Mutating a minibinder against an Imm1 family immunity protein

The target was an Imm1 family immunity protein from Archangium sp.

Target sequence: MTVVKRLIEECWEGVRNLECVRENPDPLDVAQAIRRLDQRRHTLVALEADSEAHMLVGGGNGDYVISATLDGLTFLNLVTAPVHQRDVKVVVGGQDGLYAPHLIIAQDAALKAALTFTERGQLDPRFRWESR

Starting binder sequence: MSTEKEKEKERKRLIRQIEVLIKMLKDNKGNPRMILSRLQIFVRKSNNEKALKKFEKYEASVNKSNSDKPVDSPALLKLLEEILEVLKK

All structures and binding outcomes here were computed predictions, with no experiment behind them.

The prediction for K45R put its effect on binding at about nil. Binder K45, on helix 2, had hydrogen-bonded to the backbone of target loop residues A49, D50 and S51. Arginine lost the bond to A49 but added a salt bridge to target E52, apparently an even trade. The starting design remained the reference, the best design so far.

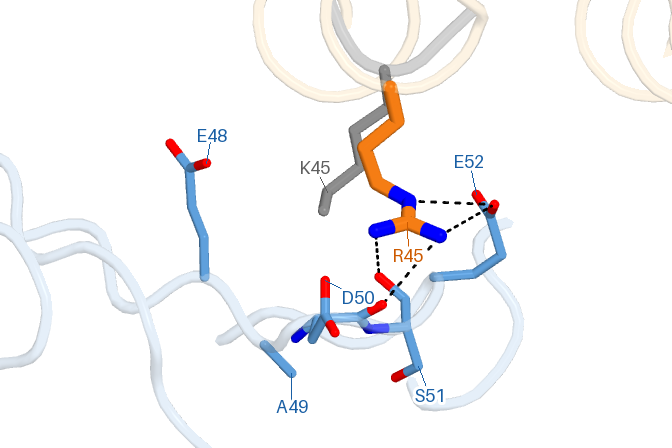
K45R beside target E48, A49, D50, S51 and E52, with the old side chain gray, the new one orange and the target residues blue. Each close-up shows one of several predicted models, with close polar atoms joined by dashes; the text counts only contacts that most of the models share.

As for K45S with N63R, the pair greatly weakened predicted affinity and was dropped. The mutant could not be placed reliably on the target. Binder N63 had only grazed target R16, so losing the lysine's reach to the target loop was a plausible cause, though neither mutation was tested alone.

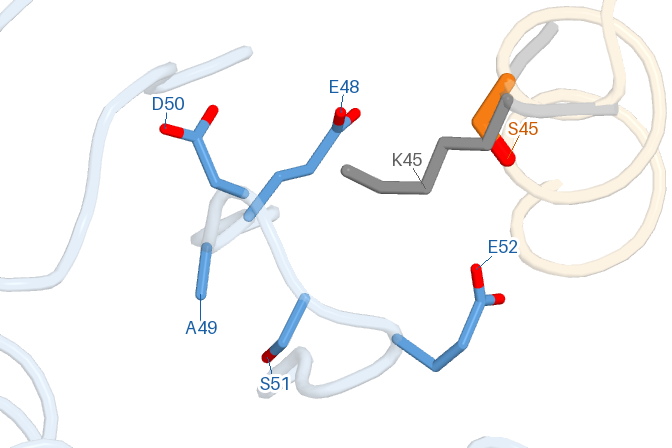
K45S, laid onto the reference pose, beside target E48, A49, D50, S51 and E52.

When K69R was introduced, predicted binding improved. The lysine, in a binder loop, had made no lasting contact. Arginine lay against target W12 and G94 and hydrogen-bonded to the backbone of G14 and G94, probably because its flat guanidinium group can both pack and donate several hydrogen bonds. This mutant became the reference.

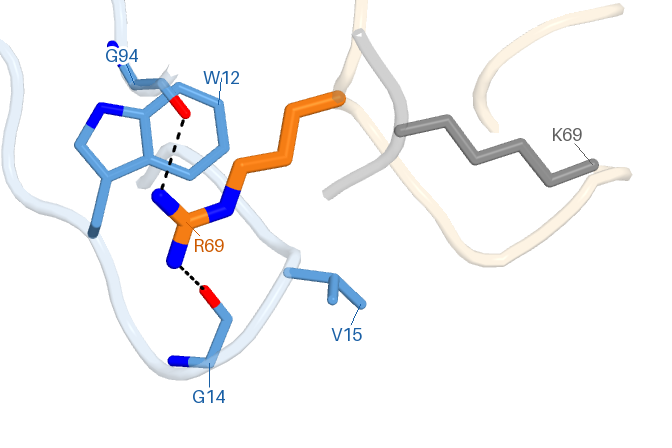
K69R beside target W12, G14, V15 and G94.

Introduced into this binder, F42Q was a neutral change for modelled binding and was not kept. The phenylalanine on helix 2 had rested against target H54, G72 and F75. Glutamine instead hydrogen-bonded to the G72 backbone, and new contacts from binder Q17 and V20 may have helped offset the lost packing.

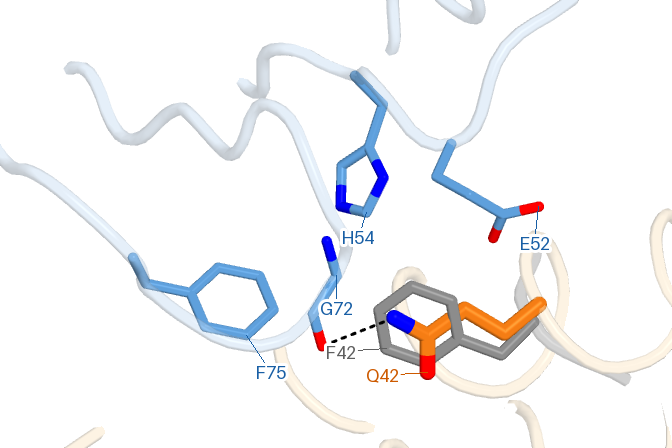
F42Q beside target E52, H54, G72 and F75.

The predicted effect of N63E with N66T on binding was negligible, and the reference stood. Both binder asparagines, on helix 3 and the following loop, gave up side-chain hydrogen bonds to target R16. The binder backbone still bonded to that arginine at position 63 and now also at V62 and S65, which may have compensated.

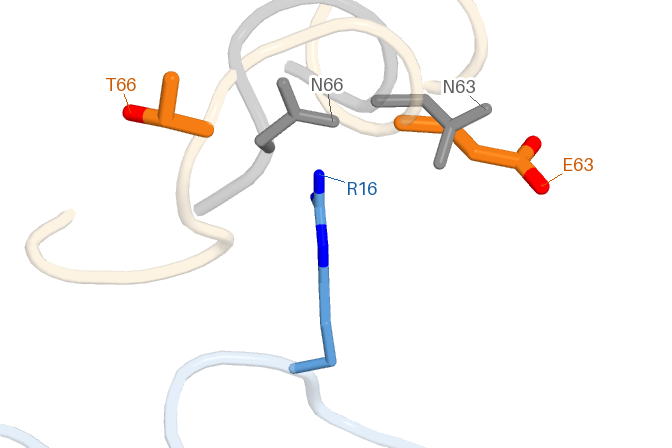
N66T and N63E beside target R16.

For M24W with N63Q, predicted affinity stayed about the same, and neither was kept. On helix 1, tryptophan preserved the methionine's contact with target F75 and also reached R132. However, the side-chain hydrogen bonds to target R16 disappeared and binder R38 lay near the like-charged target R132, so gains and losses may have cancelled.

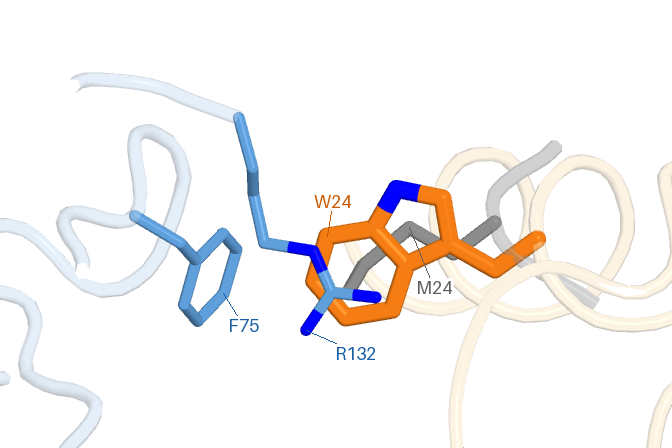
M24W beside target F75 and R132.

When R13N and K29Y were introduced, computed binding was essentially unchanged, so the reference stayed. On binder helix 1, asparagine replaced the arginine's packing against target E52 with a hydrogen bond. In the following loop, tyrosine removed a positive charge near target R132 but made little contact of its own.

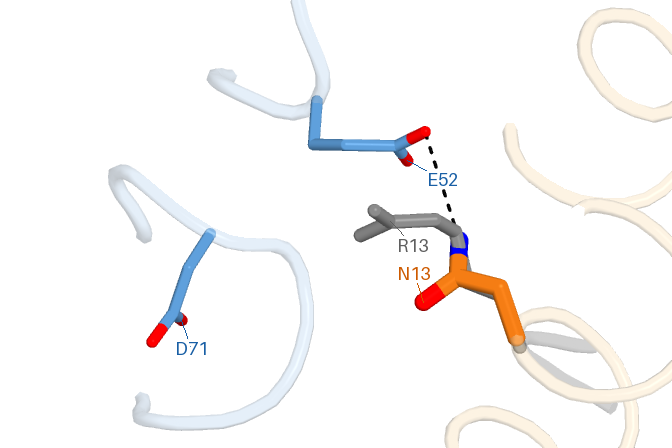
R13N beside target E52 and D71.

Placed in a binder loop, S67P was a setback for predicted binding and was discarded. Serine and proline both lay against target V15, so the contacts did not explain the result. Proline restricts the backbone and lacks an amide hydrogen, which might have suited this loop poorly.

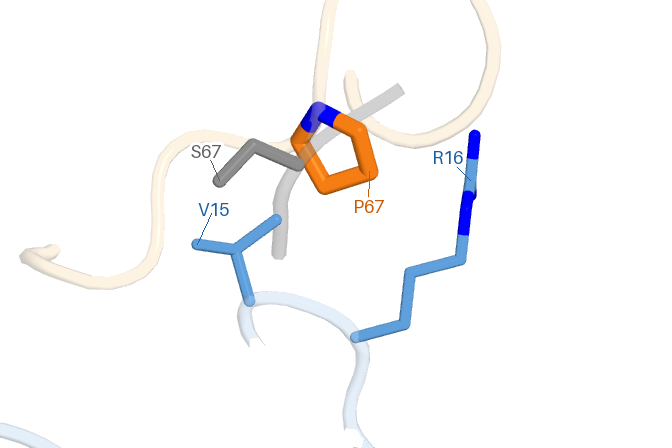
S67P beside target V15 and R16.

The prediction for R16E with R38H showed a favorable effect on binding. On helix 2, histidine kept the arginine's packing against target L56 and F75 and its hydrogen bond to target S67, while adding a hydrogen bond to H54. A compact, largely neutral ring may suit this partly hydrophobic surface better than a long cation. On helix 1, binder E16 scarcely reached target L73, which the arginine had packed against, but the pose shifted and binder R13 and V20 took up that contact. Neither mutation could be credited alone, and both entered the reference alongside K69R.

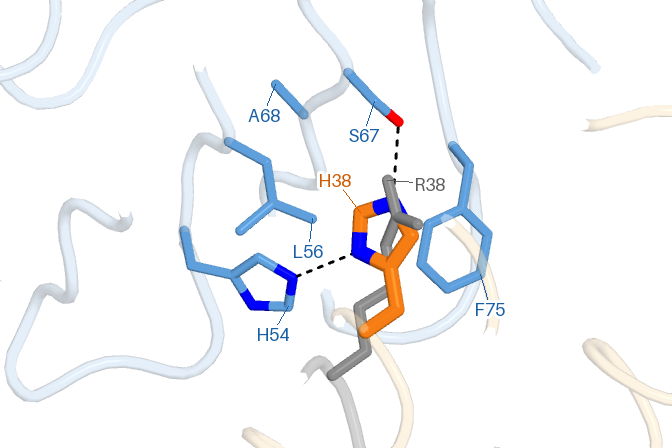
R38H beside target H54, L56, S67, A68 and F75.

As for R33Q with R44K, both on helix 2, they left expected affinity much as it was and were not kept. Glutamine gave up the salt bridge to target E10 for hydrogen bonds to Y99 and the backbone of V90, Q95 and D96, seemingly a fair exchange. Lysine preserved the salt bridge from binder position 44 to target E19.

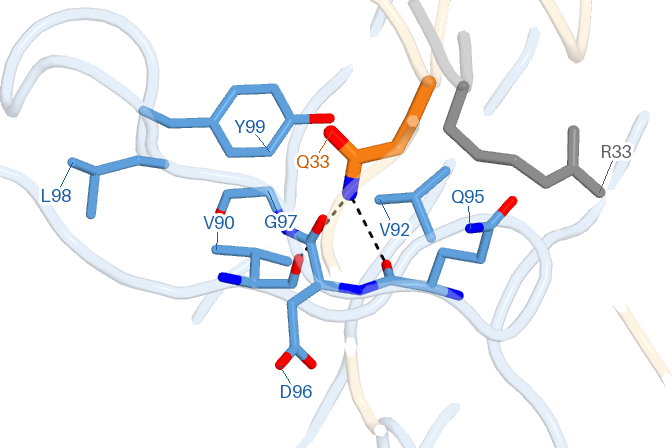
R33Q beside target V90, V92, Q95, D96, G97, L98 and Y99.

When M34F and V71L were introduced, predicted binding hardly moved, and the reference stood. On helix 2, phenylalanine extended the methionine's packing from target L56 and V92 to V65, S67 and Y99. In the binder loop, leucine lost the valine's packing and backbone hydrogen bond with target Q95. The two effects could have cancelled, or each could have been small.

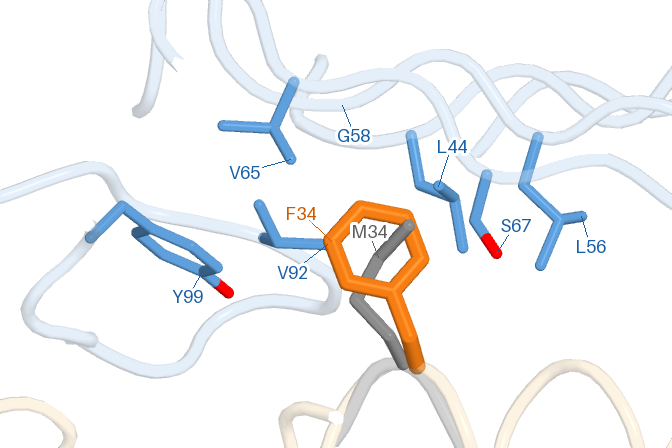
M34F beside target L44, L56, G58, V65, S67, V92 and Y99.

Introduced into helix 2, K45E was a large setback for modelled binding and was dropped. Glutamate could not donate the lysine's hydrogen bonds to the backbone of target A49 and S51, and it put a negative charge near target E48. Since arginine had been tolerated and the serine-containing mutant had fared badly, this acidic region appeared to need a long, positive side chain.

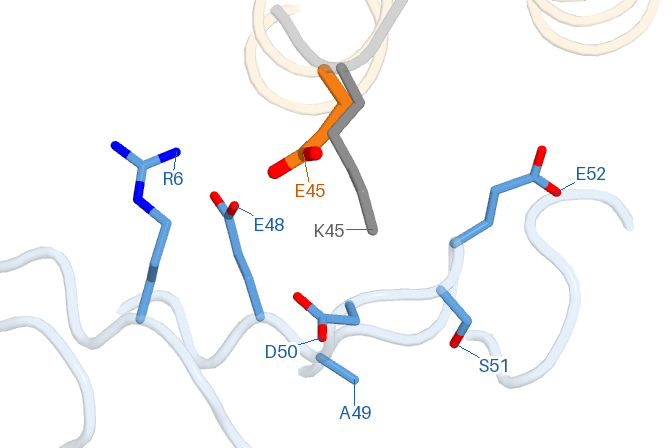
K45E beside target R6, E48, A49, D50, S51 and E52.

The computed effect of V71L alone on binding was essentially null, and it was not adopted. The binder loop again lost its backbone hydrogen bond to target Q95, which leucine only brushed, while binder N31 gained a bond to target Y99. The valine's contact therefore seemed dispensable, suggesting that it had not masked a large gain from M34F.

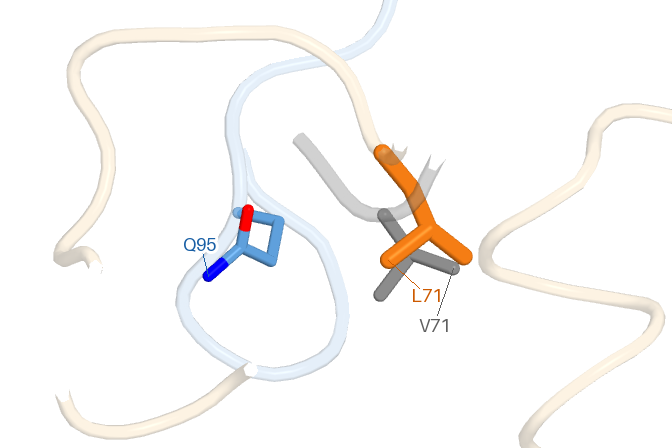
V71L beside target Q95.

For R33Q with M34F, predicted affinity remained about level, and the reference was retained. Glutamine again lost the salt bridge to target E10, bonding instead to Y99 and the D96 backbone. Phenylalanine spread across target L56, V65, I66, S67, V92 and Y99. A broader footprint on these strands did not amount to a better design.

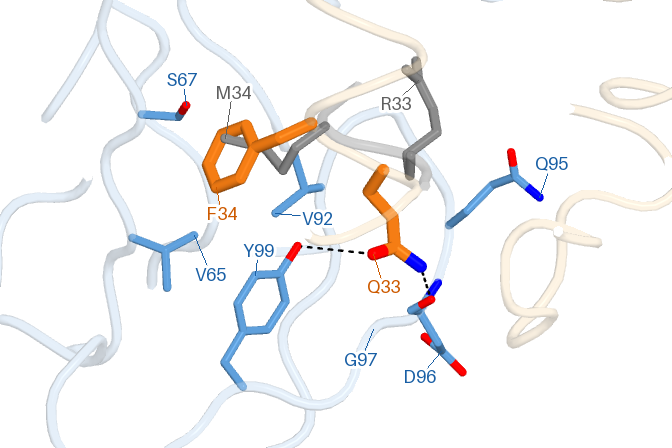
M34F and R33Q beside target V65, S67, V92, Q95, D96, G97 and Y99.

When R33W and S67L were introduced, predicted binding weakened sharply, and both were discarded. Tryptophan replaced the salt bridge to target E10 with a hydrogen bond and packed against V92 and G93. Leucine lost the binder serine's faint contact with target G94, Q95 and D96. Mutants with glutamine at position 33 had managed without the salt bridge, so tryptophan's bulk or a disturbed binder loop seemed likelier causes, but the two could not be separated.

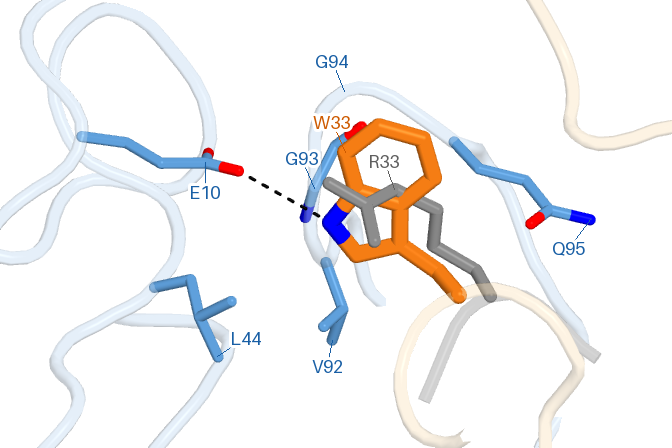
R33W beside target E10, L44, V92, G93, G94 and Q95.

Made together, R13K and S37A were a setback for expected binding and were not kept. Lysine preserved the salt bridge to target E52 but lost the arginine's packing against L73 and hydrogen bond to the D71 backbone. On helix 2, alanine packed against target L56, which serine had only grazed. The lost arginine contacts might have mattered in the shifted pose, although a mutant carrying R13N had been neutral before the shift and S37A could not be excluded.

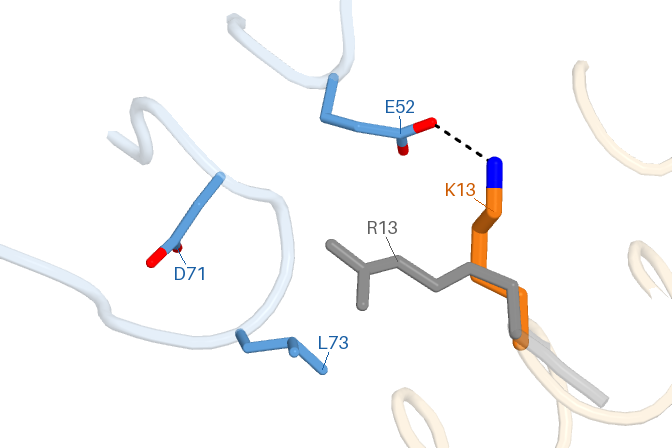
R13K beside target E52, D71 and L73.

The prediction for L21A showed no real effect on binding, leaving the reference in place. Shortening this helix 1 side chain removed its contact with target F75, and binder V20 lost the same contact. Binder M24, H38 and F42 still lay against that ring, which was perhaps enough.

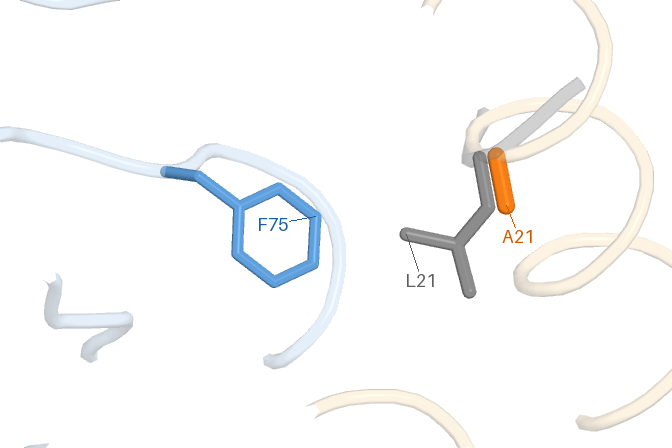
L21A beside target F75.

As for R33Q alone, it left predicted affinity about as it was and was not adopted. Glutamine exchanged the salt bridge to target E10 for hydrogen bonds to Y99 and the backbone of V90, V92, Q95 and G97. As in the paired mutants, two different sets of polar contacts appeared to serve similarly well.

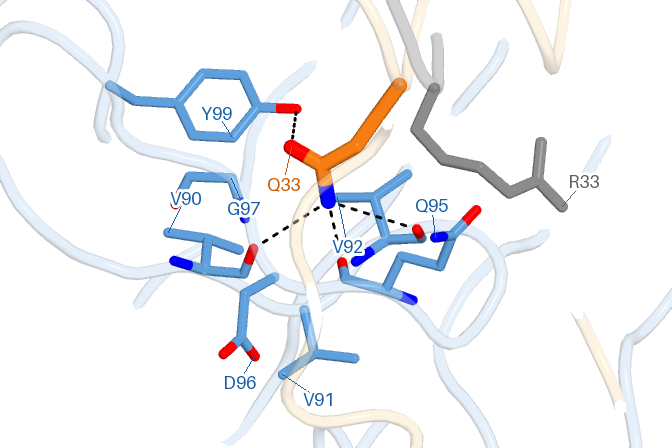
R33Q beside target V90, V91, V92, Q95, D96, G97 and Y99.

The best design overall carried R16E, R38H and K69R. It was predicted to bind better than the starting design, with a confidently modelled interface.

Final binder sequence: MSTEKEKEKERKRLIEQIEVLIKMLKDNKGNPRMILSHLQIFVRKSNNEKALKKFEKYEASVNKSNSDRPVDSPALLKLLEEILEVLKK

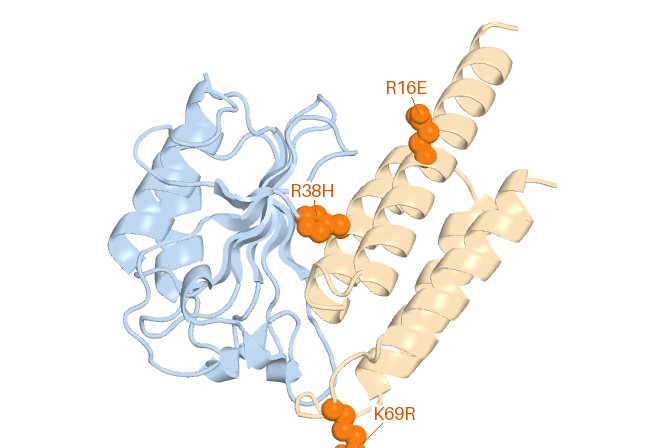
The whole final complex, with the target pale blue, the binder pale orange and the side chains that differ from the start as orange spheres.

The predictions favored a binder that laid helix 2 across the target's strands, with hydrophobic M34, I41 and F42 covering target H54, L56, F75 and V92, and helix 1 adding V20 and M24 around target L73 and F75. Histidine at binder position 38, introduced together with glutamate at 16, supplied both packing and hydrogen bonds. Mutants with larger aromatics at binder positions 24 or 34 gained nothing, while alanine at 21 and glutamine at 42 were tolerated.

Around that core, the predictions favored lysine or arginine at binder position 45, facing the acidic target stretch from E48 to E52. Arginine was preferred at binder position 69, although its contacts were no longer steady in the final model, and it was the safest choice at 13. Position 33 accepted arginine or glutamine, and either arginine or lysine at 44 paired with target E19. The changes to avoid were a negative charge at binder position 45, proline at 67, and the pairs K45S with N63R, R33W with S67L, and R13K with S37A.